# A minibinder for the Rad50 ATPase, mutation by mutation

Our target was the DNA double-strand break repair Rad50 ATPase from Alphaproteobacteria.

Target sequence: MAGLNAEIRAQSEEAVEEKCRETSEALTAANARMAAYEKEVAVLQRVTTALENARSEAQELYLKPVMAELGPLLRLLFDDVAITFDDKTLLPQTILRNGQEEDVDRLSGGMREQLSVLTRLAFARLLARDGRPAPVILDDALVYSDDDRIEKMFDALHRQSRDQQIIVFSCRQRAFQKLGGNVLQMTDWQP

Starting binder: SYRALFASLFYPAIRPAMRRAERAGFDIVDEISDGDSDSDSEAQKERLKAKMKRRVRRMFAPYFQ

This is the structural model for those sequences.
């Protein structure tokens, strides 16, 4: 009789020990998963910082030089103009003109075309400085409200055409002829 | 659209920075995981690389339309 009671008690103690072992293993597994998540967060935070540093570098080394070329061109055609950029993507968002702010994708067709031409010229100047000149092709893009702006645009094109090939396709040949001519195609390598 | 034109012109300039950031992220993951050789560490490394790759792609998504 005593041997049977001892056997029952031993089996009960063994079941408790097994349940305790199972709980301990589950806690250990949960702690390992928590540690893995904490490591994952720390790594992703370091990656985010590296991406932010790369974006800041792109702003300083690439966007600022583009704007240094584009700014003077903008001021030729527009008196009080500034472009705002998204600080995450570095892409243009709005244009401020005479105190009025407008989404760059809601501009009038004429202003959008003028801005597009000036932007292409600015990038072409930047590429030429890096020893990678490329022709600039303008396809029926020049729509102007007055002769003074047309003349200023042609002055910019003439100055740039000495160092860079510019090809213009236009259905407004009278305006180009009135201002003294055709844009000549030039291939002009840096010495 | 003007924003899209700008993105297409600016992309060649920003692409090297994007690739450098991606490489730096992979190096960070490899550096932190090199001290652990068990299979759980390798699985965590692969998940982190996938998440990092997605984060880089999201940051530069506007350049791809």
């Amino acid at each position: 009789m005593a041997g049977l009671n001892a056997e029952i008690r031993a089996q009960s103690e063994e079941a408790v020990e097994e349940k305790c072992r199972e709980t301990s293993e589950a806690l250990t597994a949960a702690n390992a998963r928590m540690a893995a998540y904490e490591k994952e967060v720390a790594v992703l935070q370091r990656v985010t910082t590296a991406l932010e540093n790369a974006r800041s570098e792109a702003q300083e080394l690439y966007l600022k030089p583009v704007m240094a070329e584009l700014g003077p061109l903008l001021r030729l055609l527009f008196d009080d103009v500034a472009i705002t950029f998204d600080d995450k993507t570095l892409l243009p968002q709005t244009i401020l003109r005479n105190g009025q702010e407008e989404d760059v994708d809601r501009l009038s067709g004429g202003m959008r075309e003028q801005l597009s031409v000036l932007t292409r010229l600015a990038f072409a100047r930047l590429l030429a400085r890096d020893g990678r000149p490329a022709p600039v092709i303008l396809d029926d893009a020049l729509v102007y409200s007055d002769d003074d702006r047309i003349e200023k645009m042609f002055d910019a094109l003439h100055r740039q055409s000495r160092d860079q090939q510019i090809i213009v396709f236009s259905c407004r040949q009278r305006a180009f002829q009135k201002l003294g001519g055709n844009v000549l195609q030039m291939t002009d390598w840096q010495p | 659209s003007y924003r899209a034109l700008f993105a297409s012109l600016f992309y060649p300039a920003i692409r090297p920075a994007m690739r450098r950031a991606e490489r730096a992220g992979f190096d960070i993951v490899d550096e932190i995981s090199d001290g652990d050789s068990d299979s759980d560490s390798e699985a965590q490394k692969e998940r982190l690389k996938a998440k990092m790759k997605r984060r880089v792609r999201r940051m530069f998504a506007p350049y791809f339309q």

Every structure here was computed, and every verdict on binding was read from those predictions, with nothing measured.

## The front of the binder's first helix

The first mutant, Y2->Q/F6->I, came out behind the starting design in the prediction. The binder's Y2 had lain among the target's P92, V104, L115 and S116, with a hydrogen bond to T119. Glutamine hydrogen-bonded to S116 and lay against L91 and R120 instead. The binder's F6 had filled a hydrophobic patch including the target's L63, V66, F85 and F123, of which isoleucine kept only F123 as it shifted toward L90 and L91. Losing both rings probably loosened this end of the helix, though we could not divide the blame.

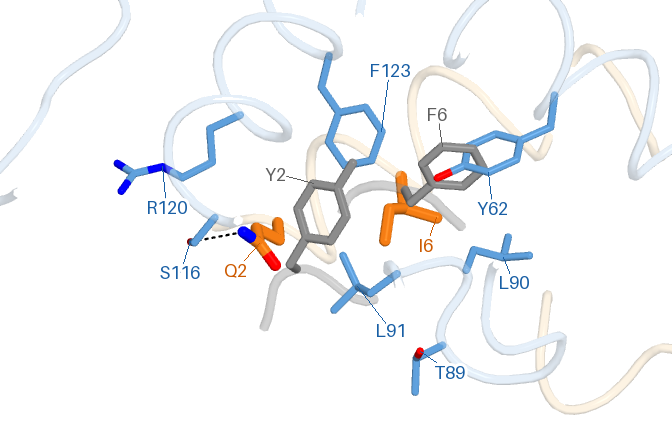
Y2->Q/F6->I, with the old binder overlaid on the new pose, old side chains in gray, new ones in orange, and target residues including L90, L91, S116 and F123 in blue. Only one of the repeated predictions is pictured each time, with dashes for its possible hydrogen bonds; the text counts only contacts that most of the models share.

## Along the target helix from K39 to A50

D40->L, in the binder's second helix, left predicted binding unchanged. The aspartate had no lasting partner, whereas leucine leaned on the target's K39. A touch against a flexible lysine was apparently worth little, and the starting design remained the running best.

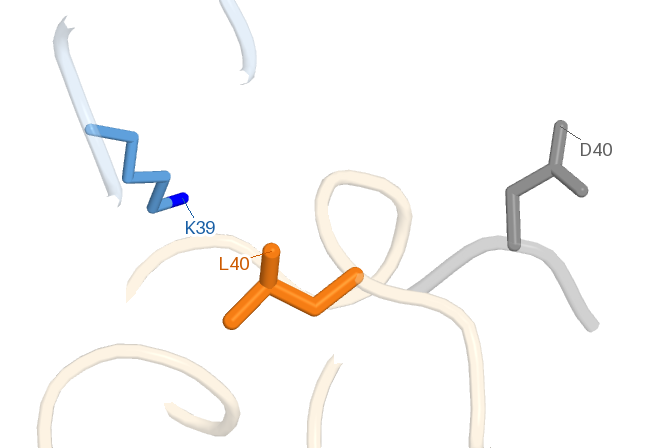
D40->L beside the target's K39, with the old binder overlaid on the new pose.

With A24->E, in the first helix, computed binding also held level. Alanine had made no consistent contact, while glutamate reached the target's A50, and the binder's I28 picked up the target's V47. These small additions did not move the result, and the mutation was set aside.

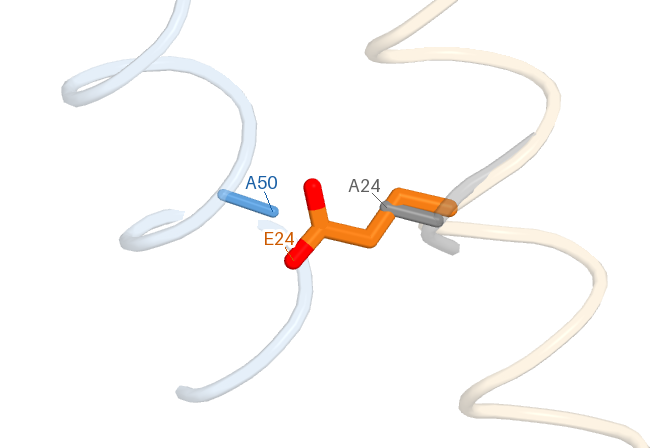
A24->E and the target's A50.

The charge reversal E31->R made no appreciable difference to the prediction. The binder's E31 had formed a salt bridge with the target's R46, and the mutant put two positive charges close together. You might have expected a penalty. Perhaps water screened this pair well enough that neither attraction nor repulsion counted for much.

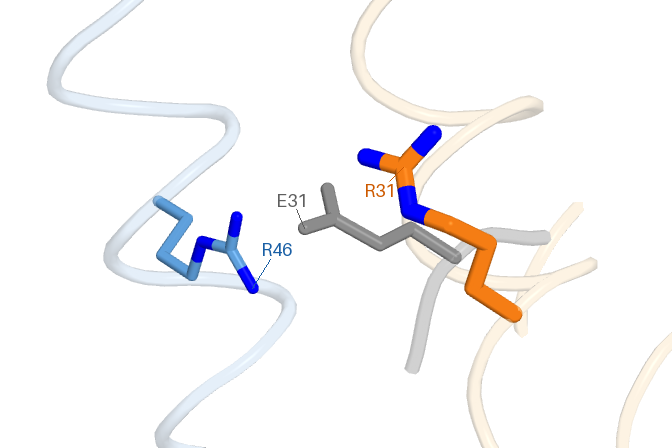
E31->R near the target's R46.

## The pockets around the target's P92

F6->M gave a poorer predicted binder. Methionine still touched the target's F85 and P92, but let go of L63, V66, T119 and F123. Nearby, the binder's L9 lost the target's R120, and its F10 lost the target's L90. Both side chains were hydrophobic, so the likely difference was shape: a slender, flexible chain could not cover the surface that a broad ring had spanned.

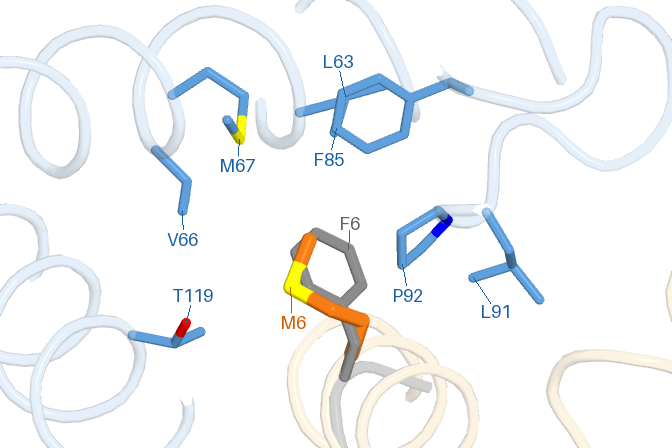
F6->M among the target's L63, V66, F85, P92 and T119.

Computed binding also went down with Y2->W/I28->L. Tryptophan kept the hydrogen bond to the target's T119 and reached I83, but gave up packing against S116 and T119. The binder's positions 2 and 3 both lost their backbone hydrogen bonds to the target's D105. Farther along the helix, leucine rested on the target's R46 just as isoleucine had. The visible disruption centred on the larger ring, but this pair alone could not tell us which mutation was responsible.

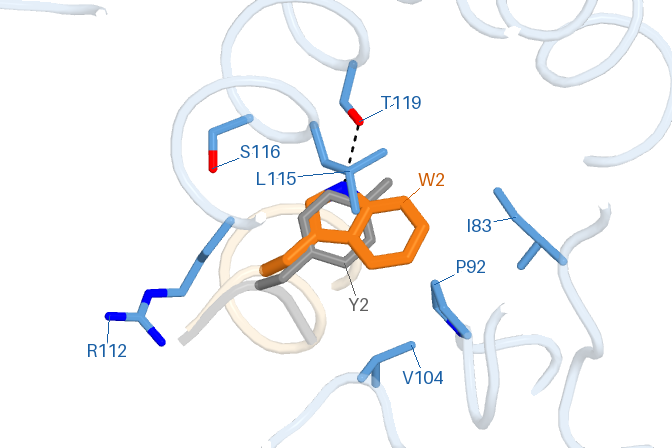
Y2->W with the target's I83, P92, V104, L115 and T119.

## The middle of the first helix

Predicted binding was unchanged by R20->I. The binder gave up its salt bridge to the target's E57, and isoleucine found no regular partner. Elsewhere, the binder's L9, I28 and M59 gained contacts with the target's T119, V47 and R55, respectively. Either those compensated, or the bridge had contributed little.

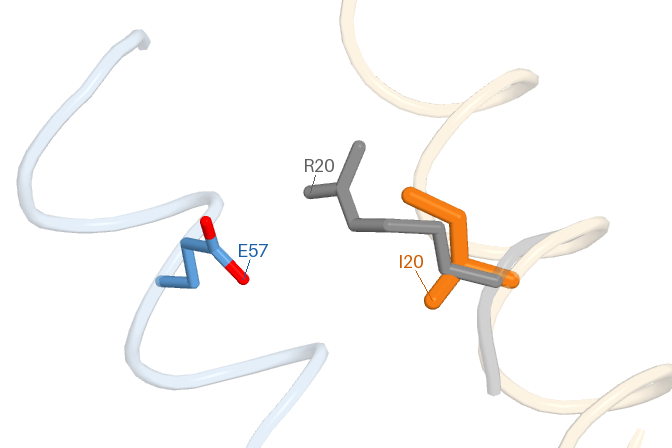
R20->I opposite the target's E57.

A13->L came out ahead in the prediction. Alanine had touched only the target's Y62, while leucine extended to F123 as well. That ring already contacted the binder's F6, L9 and F10, so the larger side chain plausibly filled a gap at the edge of an existing hydrophobic cluster. This mutant became the running best, and L13 was carried forward.

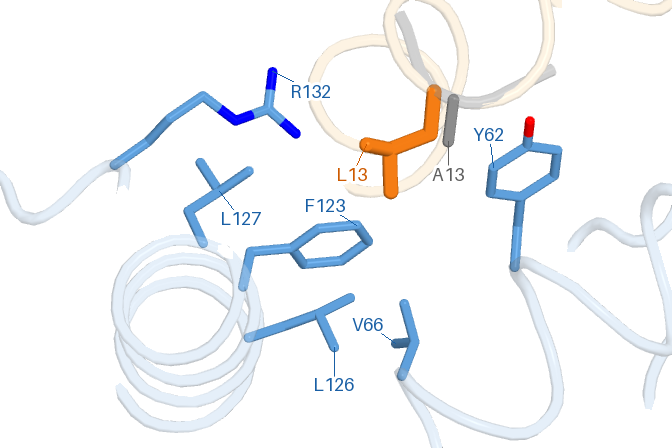
A13->L with the target's Y62, V66, F123, L126 and L127.

## Around the target's T119 and F123

On that background, Y2->F neither improved nor impaired predicted binding. Phenylalanine lost the hydrogen bond to the target's T119 and the backbone bond to D105, yet preserved the packing against P92, V104, L115, S116 and T119. This suggested that the ring mattered more than its hydroxyl. The running best kept tyrosine.

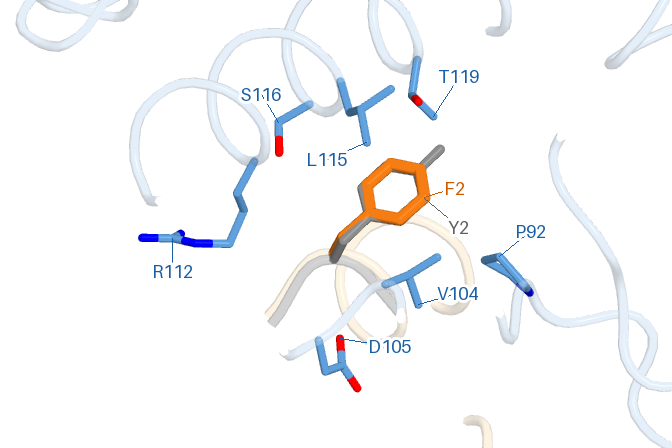
Y2->F among the target's P92, V104, D105, L115, S116 and T119.

L13->M finished level with the running best in the prediction. Methionine held the target's Y62 and F123 and added V66 and L126, while the binder's I28 slipped off the target's V43. Leucine may already have covered the useful surface, or methionine's flexibility may have offset its reach.

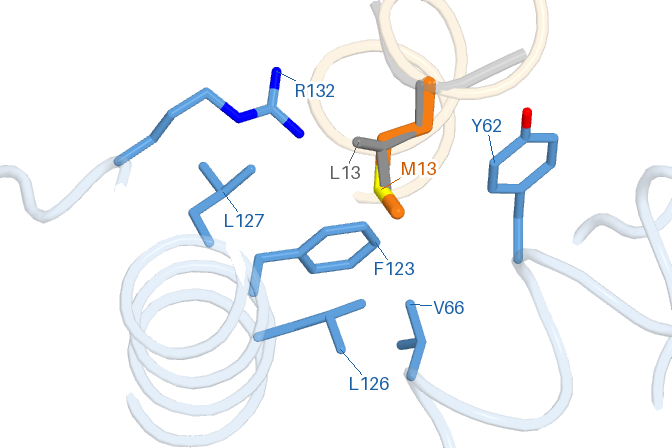
L13->M beside the target's Y62, V66, F123 and L126.

Y2->W, now on its own, left computed binding about where it was. As before, tryptophan reached the target's I83 and hydrogen-bonded to T119, while the backbone bonds to D105 disappeared. The binder's L5 gained the target's R120, and its F6 lost T119. So tryptophan was tolerated here, though not kept. The earlier drop might have involved I28->L, or L13 might now have cushioned the larger ring.

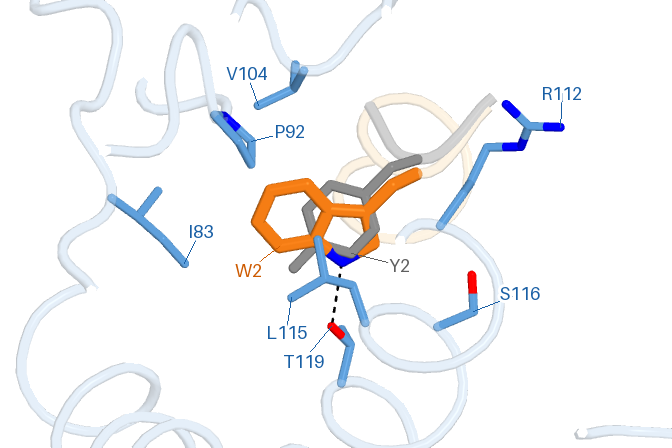
Y2->W surrounded by the target's I83, P92, V104, L115 and T119.

L13->F was neither a better nor a poorer predicted binder. The ring retained the target's Y62 and F123 and extended to L126 and L127, and a salt bridge appeared between the binder's R47 and the target's E40. Leucine, methionine and phenylalanine had now performed alike, suggesting that the site rewarded a hydrophobic group larger than alanine without caring much which. Leucine stayed.

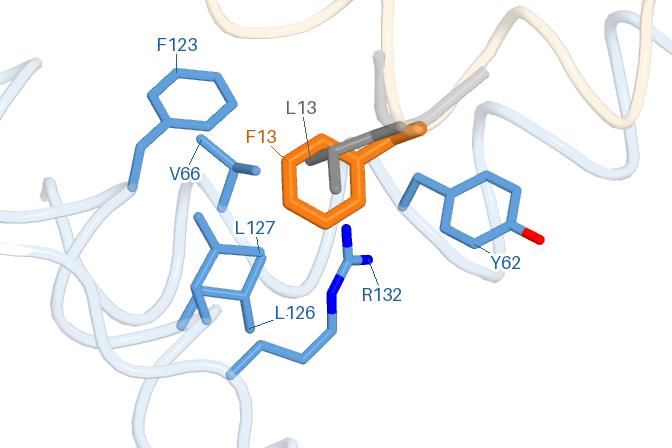
L13->F with the target's Y62, F123, L126 and L127.

## The two ends of the first helix

The pair S1->K/E31->Q had no clear effect on predicted binding. At the binder's N-terminus, lysine lay against the target's D105 as serine had, with no salt bridge despite the opposite charges. At the far end, glutamine gave up the bridge to the target's R46. As with the charge reversal, that bridge appeared dispensable.

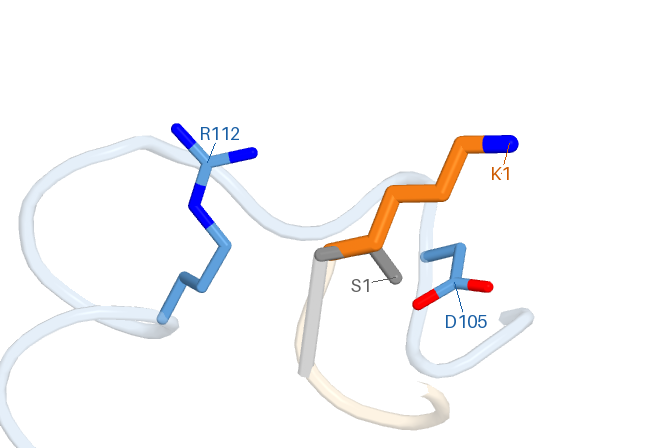
S1->K near the target's D105 and R112.

## The target helix from A54 to Y62

With A17->I, computed binding went up. Midway along the binder's first helix, alanine had only grazed the target's A54 and E57. Isoleucine settled against both and also reached A58 and Y62. The target's small alanines probably left a hollow that a branched hydrophobic side chain could fill, one turn from the binder's L13. I17 joined L13 in the running best.

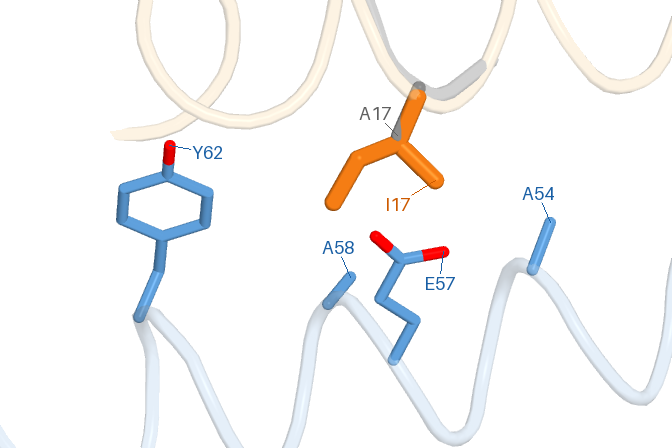
A17->I facing the target's A54, E57, A58 and Y62.

## The outer reaches of the interface

Y2->F/K51->N matched the running best in the prediction. Phenylalanine again lost the hydrogen bonds but kept most of the packing, this time without the target's S116. In the second helix, asparagine still touched the target's L44 but lacked lysine's salt bridge to E40, and the binder's I32 gained a backbone hydrogen bond to the target's K39. Another charge pair seemed to matter little, and neither mutation was retained.

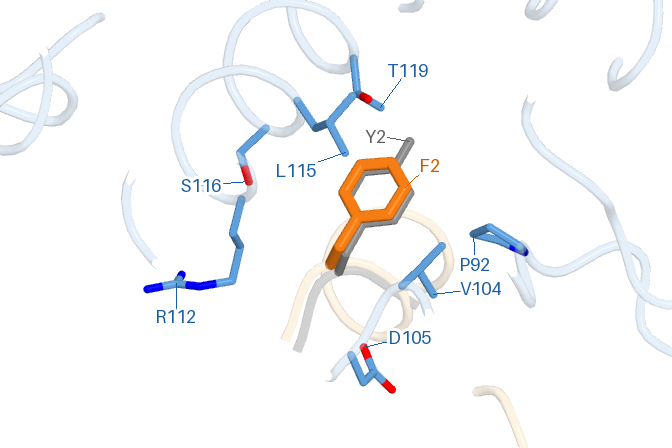
Y2->F with the target's P92, V104, L115 and T119.

Predicted binding held steady with I32->E, at the end of the first helix. Isoleucine had rested against the target's K39 and V43. Glutamate kept V43, made a backbone hydrogen bond to K39 and formed a salt bridge with R46. The cost of drawing a charge partly out of water may have cancelled those gains, and isoleucine remained.

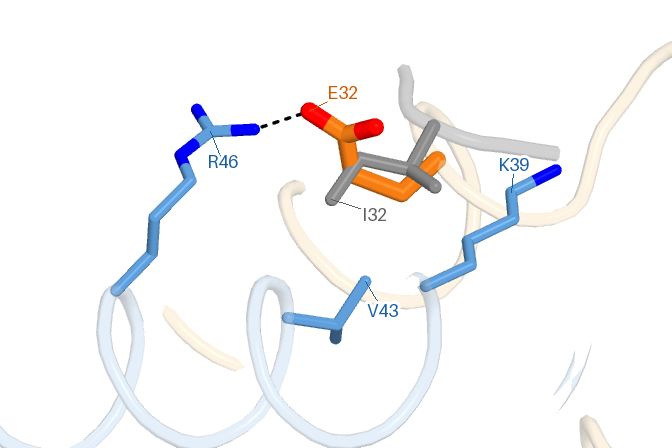
I32->E beside the target's K39, V43 and R46.

## Around the target's V47 and A50

A24->E/V56->M was predicted to improve binding, and both mutations were kept. Glutamate again reached the target's A50, where alanine had lacked a stable contact. In the second helix, valine had touched the target's L51, whereas methionine lay against V47, which the binder's M52 released.

Contacts shifted farther away too. The binder's Y11 gained the target's L91 and a hydrogen bond to the backbone of T89, and its I14 met the target's Y62. Meanwhile, the binder's F6 and P62 lost the target's V66 and T89, respectively. Because A24->E alone had been neutral, it was tempting to credit methionine with reseating the binder. But that test had used an earlier background, and V56->M was never tried alone, so the gain belonged to the pair.

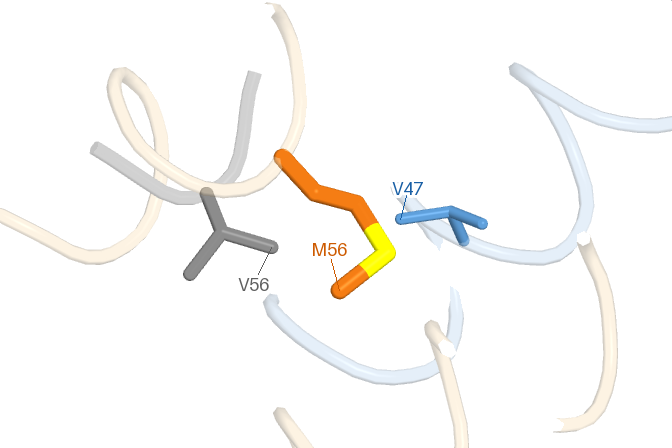
V56->M and the target's V47, with the old binder overlaid on the new pose.

## The whole interface

The best design overall carried A13->L/A17->I/A24->E/V56->M, and it came out far ahead of the start in the prediction, with a confidently modelled interface.

Final binder: SYRALFASLFYPLIRPIMRRAEREGFDIVDEISDGDSDSDSEAQKERLKAKMKRRMRRMFAPYFQ

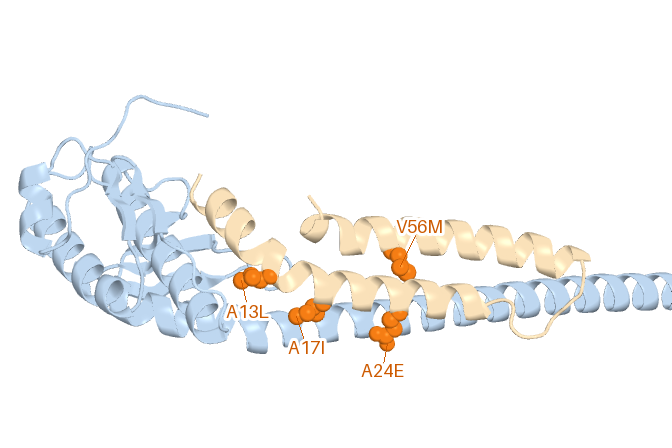
The final complex, with the target in pale blue, the binder in pale orange, and the side chains that differ from the start as orange spheres.

So what did this target want? The predictions favored a continuous hydrophobic face along the binder's first helix, anchored by aromatic rings. Position 6 did best with phenylalanine, which joined the binder's L9 and F10 around the target's F123. Position 2 accepted tyrosine or phenylalanine, with tryptophan a less certain choice. Beside it, the binder's R3 formed salt bridges with the target's D103 and D105, although no mutant tested their value.

The predictions also favored larger hydrophobic side chains where alanine had fallen short: leucine, methionine or phenylalanine at binder position 13, and isoleucine at 17, both bordering the target's Y62. Farther along, they favored the binder's E24 and M56 together, facing the target's A50 and V47.

The things to avoid were giving up the ring at position 6, alone or along with the ring at 2, and pairing W2 with L28. Making or breaking salt bridges at binder positions 20, 31, 32 and 51 did little to predicted binding, as did reaching beyond leucine at 13. Above all, the predictions favored keeping the aromatic anchors and filling the hydrophobic gaps along the same helix face.